The target is a reverse transcriptase zinc-binding domain-containing protein from ryegrass (Lolium), and the sequence used may cover just one domain of it.

Target sequence: MLLGGAKFTAAGAYRGMHSSGVAMPLTDTNWVNFAPLKVRVFFWIARHGNTRTRALLHRHGCLPSPRCPFCNEDEDQLHLFSRCARLTPLFAVGSPAAAVAGDLEGVCAALAGALQPHASLVRNSLVLLLLWIIWKSRNRMVFDDVRMRTRCMVAMLVDHCELWLHRLPCRASRRSVDAWLLQLRENAL

The starting design was a 64-residue minibinder with four helices: DPGKELFMYFFNLDDDEFSELFSSFSSDEIEKILSVFEKARKKFKGKSGFESFKAFFDAFDDLE

A model of the two together, with the target as the first chain:
């Protein structure tokens, strides 16, 4: 079970960037949000570069191939959350810049930029929601051989967001989220 | 702690990285996290490679 080898993680890269004195939102543990614990843990794992991608599992000898389940590219963390062509229609609806981001911090910044009208609590939570849905839809393909199209990913996003809204402390923020969900459904085809 | 050992092993964390968990999550939340991985040990036993990751991700979805 032990996956030998040296520890080569995005978490190490993020720590190195902080060692240079540059402030980095991904390492700021005070991202206020209303996401469930599992999503917050998932994001903490991703910040450390430890998302169990096919490239990572292949490098550790757990899989015979690093190939993305959707395309011919290797699935590392940046591919999973940004570069995979399956995400292009999703990002076209909300944040095209996310498709060309250089790292996870860039993906989050691009998504947050498209959500700028929202207060930071809502904006941060919706960034996490988008990353979570990308992850969940990827796992449907990996474990169930079900390719979720963008419309289905958006439907799942809406369903999860409605559940998360029960954790939202402010009623005024609820209305801005509702408006965003409506727009997202209309744009997703 | 078997939950801690499994969590650290599965995510390839060292002690310093694990200790960073305490700056992001409360003691109660950390207890919930580790309990999920301790319970997942039963699903993990006898599995290897891809099967162990599926069992892990299924258990992870139970976390609230």

The site on the target was largely helical. It offered nonpolar side chains, including L37, V41, W44, I45 and F143, interspersed with the basic residues K38, R40, R52 and K136. All structures and binding outcomes described here were predicted by computation, and none was measured in an assay. Each step edited the running best, initially the starting design, and was compared with it.

Step 1 combined F7M and F11Y in the binder's first helix. F7 had rested on target V41, while F11 had lain against I45 and R52 and made a backbone hydrogen bond to N50. The pair brought a large predicted loss and was dropped. The variant could not be placed reliably on the target. Losing a ring at position 7 or adding a hydroxyl at 11 could have disturbed the packing.

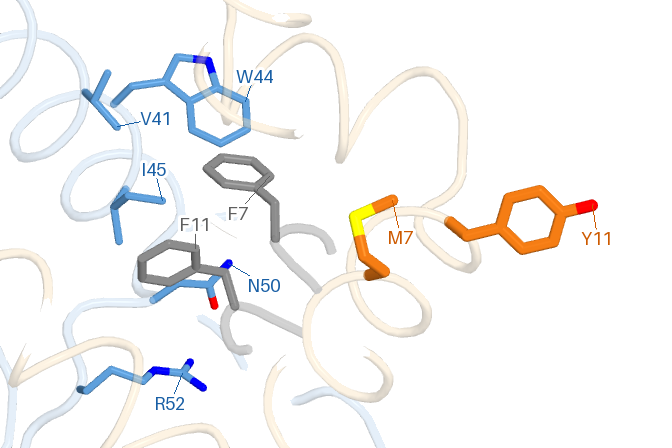
F7M and F11Y laid onto the earlier pose, with old side chains in gray, new ones in orange and target V41, I45, N50 and R52 in blue. Only one of the repeated predictions is pictured each time, with dashes for its possible hydrogen bonds; only those that persist from model to model count as bonds in the text.

Step 2 made F11E alone, replacing the ring that met target I45 and R52 with a carboxylate. This was a far poorer predicted binder, with no dependable pose. Although glutamate can pair with arginine, the loss of nonpolar cover for I45 probably outweighed any such attraction.

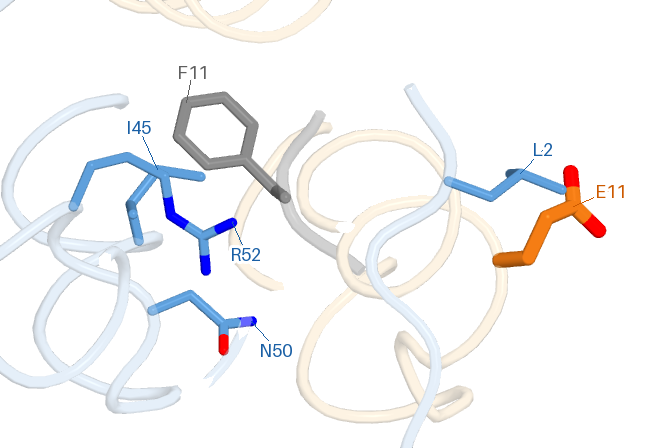
F11E overlaid on the earlier pose, beside target I45, N50 and R52.

In step 3, F11H put a smaller, polar ring at the same contact with target I45 and R52. The edit was expected to reduce affinity sharply, and the binder's placement became uncertain. A flat ring alone was apparently insufficient, which suggested that the size and hydrophobicity of phenylalanine mattered.

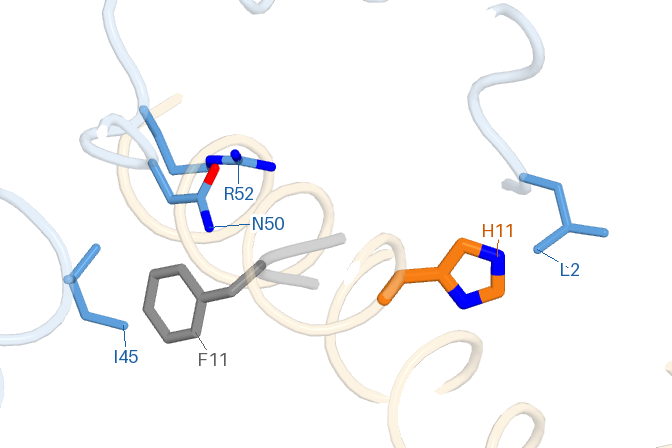
F11H superimposed on the earlier pose, with target I45, N50 and R52.

Step 4 paired D61S in the fourth helix with E64Y at the C-terminus. D61 had formed a salt bridge with target K136 and a backbone hydrogen bond to K38, and the backbone of E64 had bonded to that of target L37. The predicted loss was large, and no trustworthy complex emerged. Serine cannot supply the charge for that salt bridge, a plausible cause, though the tyrosine may also have contributed.

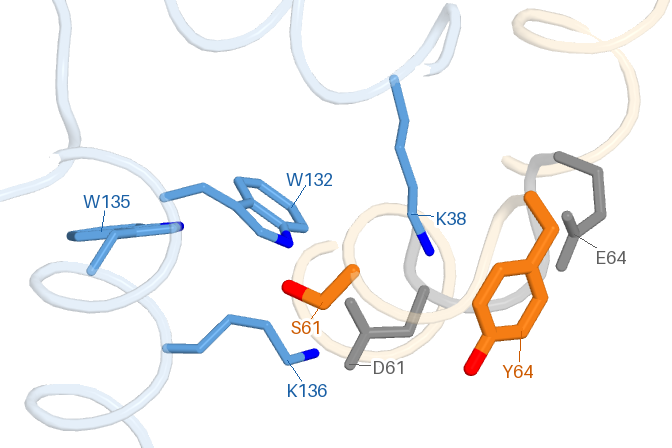
D61S and E64Y, shown with target K38, W132, W135 and K136.

Step 5 introduced Y9I at a first-helix position that had no consistent contact with the target. Predicted binding was essentially unchanged, and the starting design remained the running best. The isoleucine only grazed target R52, so the position seemed peripheral.

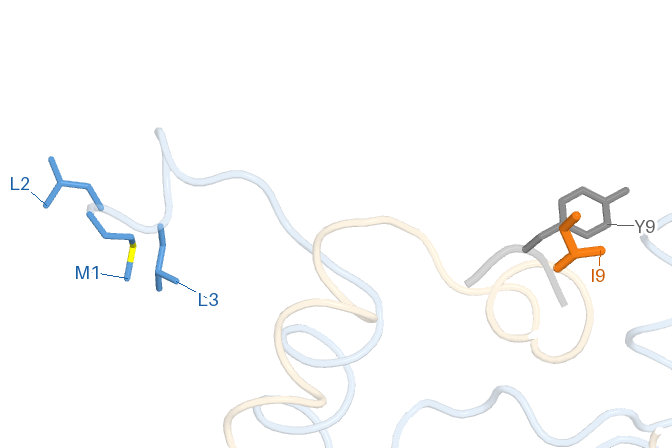
Y9I, shown with target M1, L2 and L3.

Step 6 changed two binder loop residues through F25Y and L63Y. F25 had nestled among target L37, R40, V41 and W44, and L63 had leaned on L37 and K38. The result was a much poorer predicted binder whose contacts could not be assigned. Either a hydroxyl in the snug surroundings of position 25 or extra bulk at 63 might have been responsible.

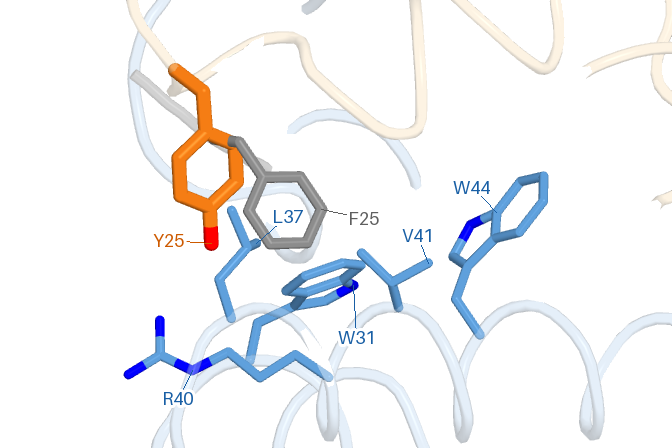
F25Y among target W31, L37, R40, V41 and W44.

Step 7 made I33E in the third helix, where isoleucine had touched target L37 and V41. A large predicted loss followed, with no well-defined binding mode. Burying a charge against two aliphatic side chains would strip away its water without supplying a partner, which was the likely cost.

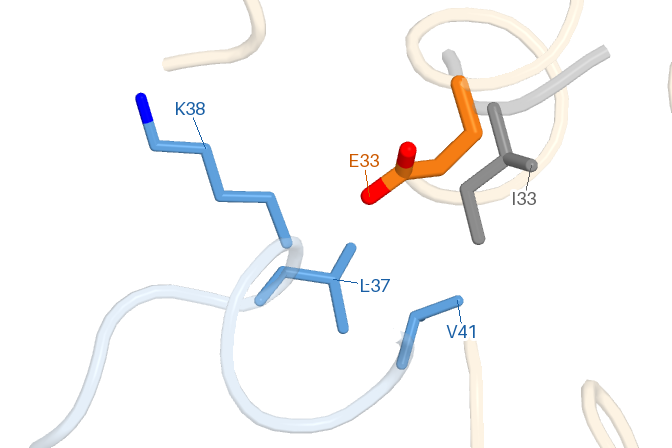
I33E near target L37, K38 and V41.

Step 8 brought together K54L and E64I. K54, in the fourth helix, had lain against target F143, and E64 had made its backbone bond to L37. These edits were expected to reduce affinity greatly, and the pose was left in doubt. Leucine could in principle pack on F143, and isoleucine could keep a backbone bond, so the old contacts did not readily explain the result.

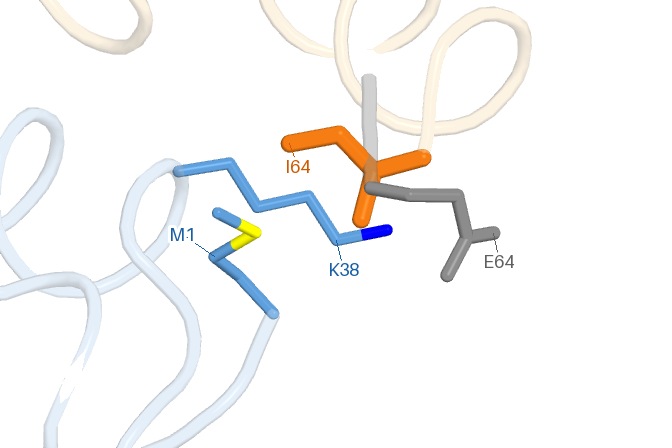
E64I, shown with target M1 and K38.

Step 9 combined F11I, at the contact with target I45, N50 and R52, with S52D, at a fourth-helix position that had no stable partner. The variant was a far poorer predicted binder and lacked a reliable placement. A branched side chain may have been a poor substitute for the ring, but this step could not separate that from the added charge.

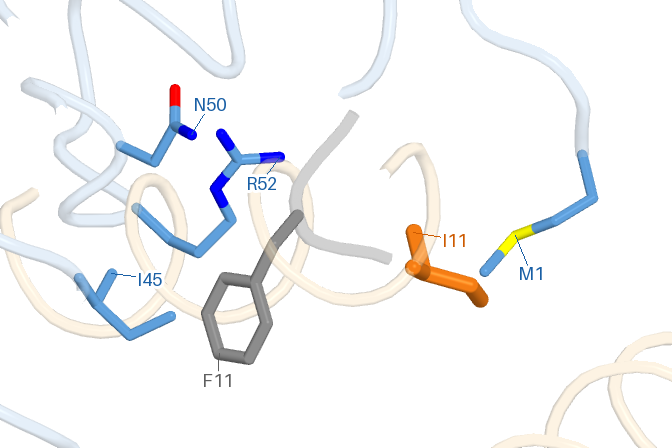
F11I laid onto the earlier pose, near target I45, N50 and R52.

Step 10 made L13M in a loop and E20Q in the second helix. L13 had contacted target W44, and E20 had hydrogen-bonded to H48. The outcome was a predicted loss. Methionine still reached W44, whereas glutamine only brushed W44 and H48. The missing hydrogen bond was a reasonable explanation, although neither edit was tried alone.

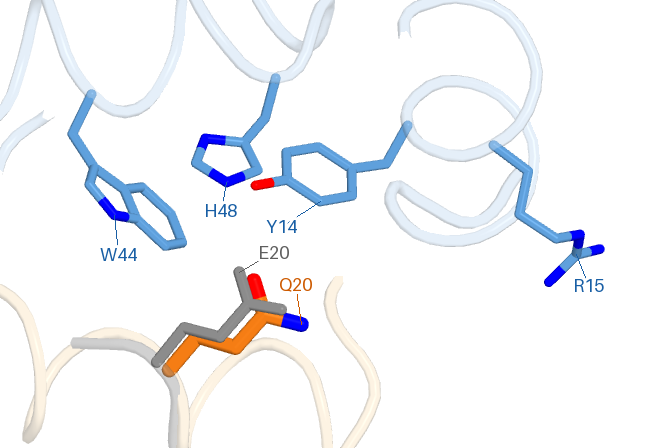
E20Q with target Y14, R15, W44 and H48.

Step 11 paired N12D with F25Y. The binder's loop residue N12 had skimmed target N50, R52 and H60, while F25 had sat among L37, R40, V41 and W44. Predicted affinity fell steeply, no convincing pose was found, and the starting design stayed in place. Both variants carrying F25Y had now fared badly, which cast suspicion on the hydroxyl without isolating it.

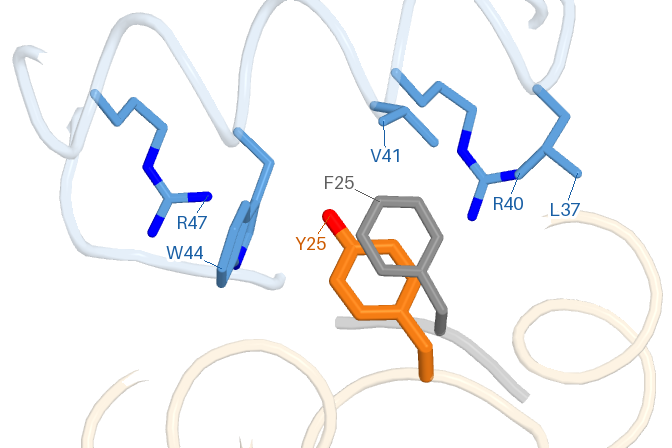
F25Y overlaid on the earlier pose, with target L37, R40, V41 and W44.

Step 12 introduced F44I in the binder's third helix, where the phenylalanine had made no sustained contact with the target. This gave a better predicted binder, which became the running best. Isoleucine made no lasting contact either, so the interface did not explain the gain. An effect on the packing of the binder's own helices was one possibility.

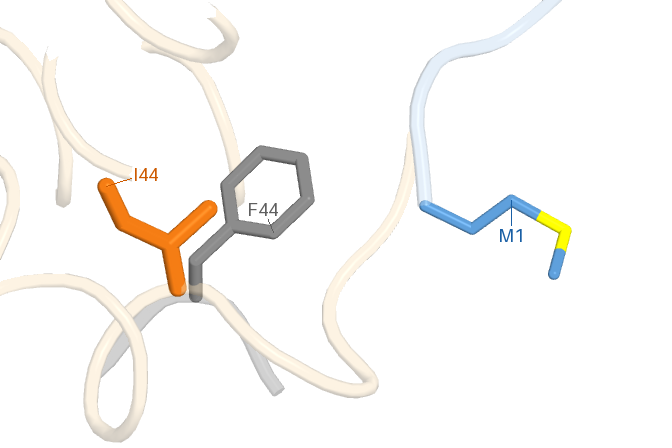
F44I, shown with target M1.

Step 13 added D14S and L21F to that design. D14 had lain in a loop without a regular partner, and L21, in the second helix, had rested on target W44. The edits were expected to enhance affinity, and both were carried forward. F21 reached target V41 as well as W44, binder E20 gained packing against H48, and S14 remained unengaged. The larger ring probably filled the hydrophobic patch more fully, though removing the charge at 14 may have helped too.

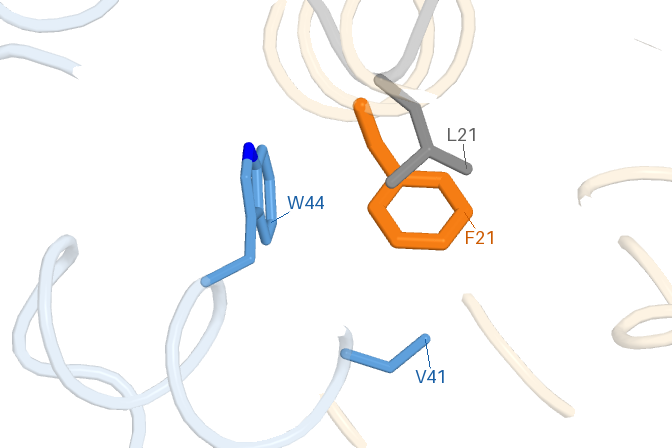
L21F beside target V41 and W44.

Step 14 made F10W in the first helix and E17F in the second. F10 had made a backbone hydrogen bond to target R52, and E17 had only a glancing contact with W44 in the running best. The predicted loss was large, and the pair was discarded. W10 kept the backbone bond and F17 lightly touched W44 and N50, but binder F11, F53 and F57 all lost their packing on R52. The added bulk may have shifted that arginine away from its aromatic neighbors.

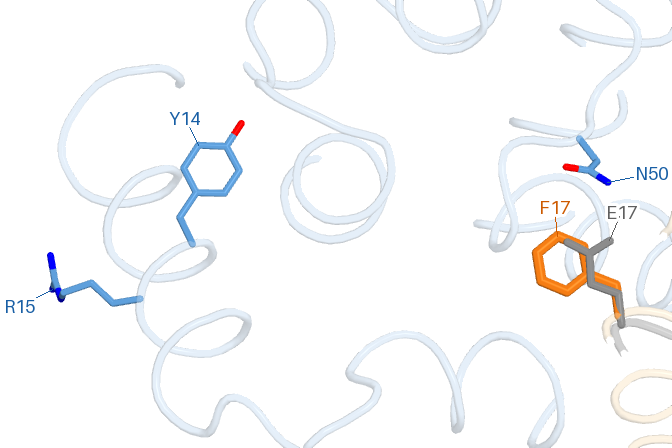
E17F with target Y14, R15 and N50.

Step 15 enlarged two aliphatic residues through I33F and L63W. I33 had touched target L37 and V41, and L63 had touched L37 and K38. This was a much poorer predicted binder, with no credible bound arrangement. Since both positions bordered L37, one or both rings may have overcrowded it.

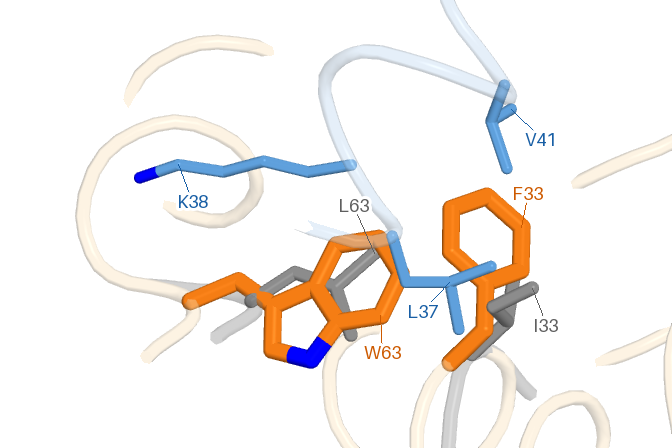
I33F and L63W around target L37, K38 and V41.

Step 16 combined F50I in the fourth helix with E64Q. F50 had contacted target L63, V142 and F143, and E64 had by then made backbone hydrogen bonds to both L37 and R167. The pair produced a predicted gain and joined the running best. I50 kept target L63 and F143 but gave up V142, Q64 retained both bonds, and binder F10 lost its backbone bond to R52. These contacts offered no clear reason for the gain, which might have reflected an easier fit at 50 or the removal of a charge at 64.

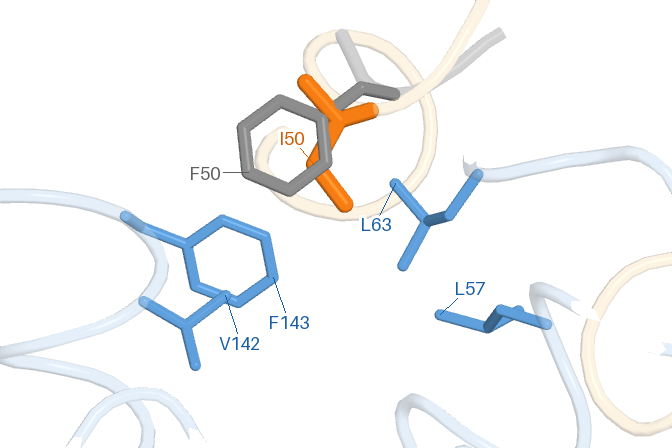
F50I near target L57, L63, V142 and F143.

Step 17 made F11I on its own, where phenylalanine now packed only against target I45. The edit was expected to reduce affinity greatly and was not kept. Isoleucine still met I45, both it and binder F10 gained backbone hydrogen bonds to R52, and binder F60 reached I45. However, binder S24 and F25 both lost contact with target W31. The smaller side chain may have let the binder tilt, closing one edge of the interface while opening another.

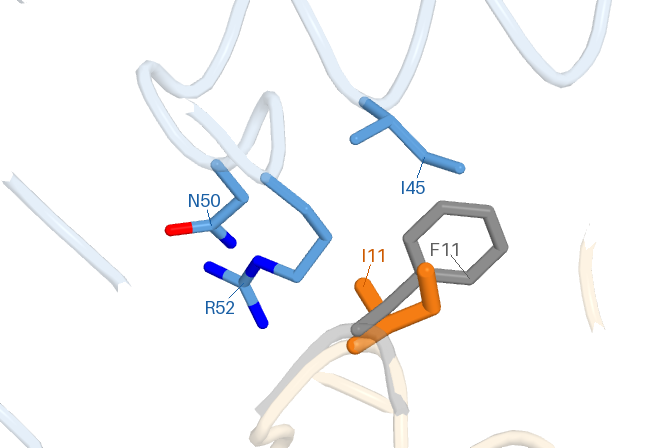
F11I beside target I45, N50 and R52.

The best design overall came from step 16 and carried D14S, L21F, F44I, F50I and E64Q. It was a far better predicted binder than the starting design, and its interface was modelled with confidence.

Final sequence: DPGKELFMYFFNLSDDEFSEFFSSFSSDEIEKILSVFEKARKKIKGKSGIESFKAFFDAFDDLQ

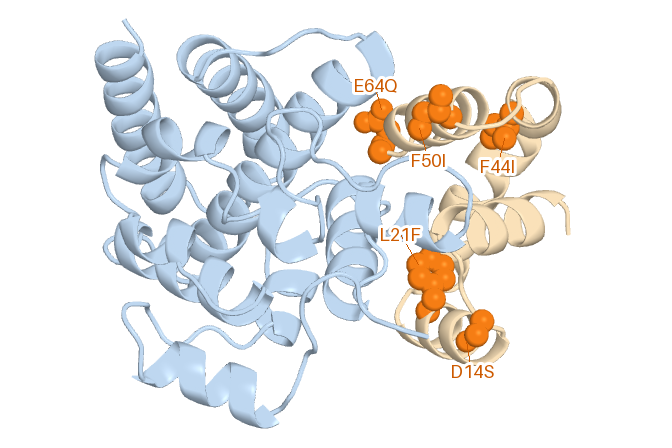
The final complex, with the target in pale blue, the binder in pale orange and side chains that differ from the start as orange spheres.

Taken together, the predictions favored a closely fitted hydrophobic face over target L37, V41, W44 and I45. On the binder, this meant phenylalanine at 11, where glutamate, histidine and isoleucine each caused a large predicted loss, and an uncharged, aliphatic residue at 33. Paired edits also pointed, less firmly, to phenylalanine at 7, 21 and 25 and leucine at 63. Binder I50, F53, K54 and F57 covered target F143, while F60 lay against K38, V41, F42 and W132, although the three phenylalanines were never varied.

Around that face, the favored design kept acidic side chains at binder 20, 29 and 61 for target H48, R40 and K136, respectively, and lysine at 54 for D144. It also had isoleucine at binder 44, outside the interface. The predictions argued against putting charged or polar groups into the hydrophobic contacts. More tentatively, they disfavored neutralizing binder E20 or D61 and adding larger rings around target L37 or R52.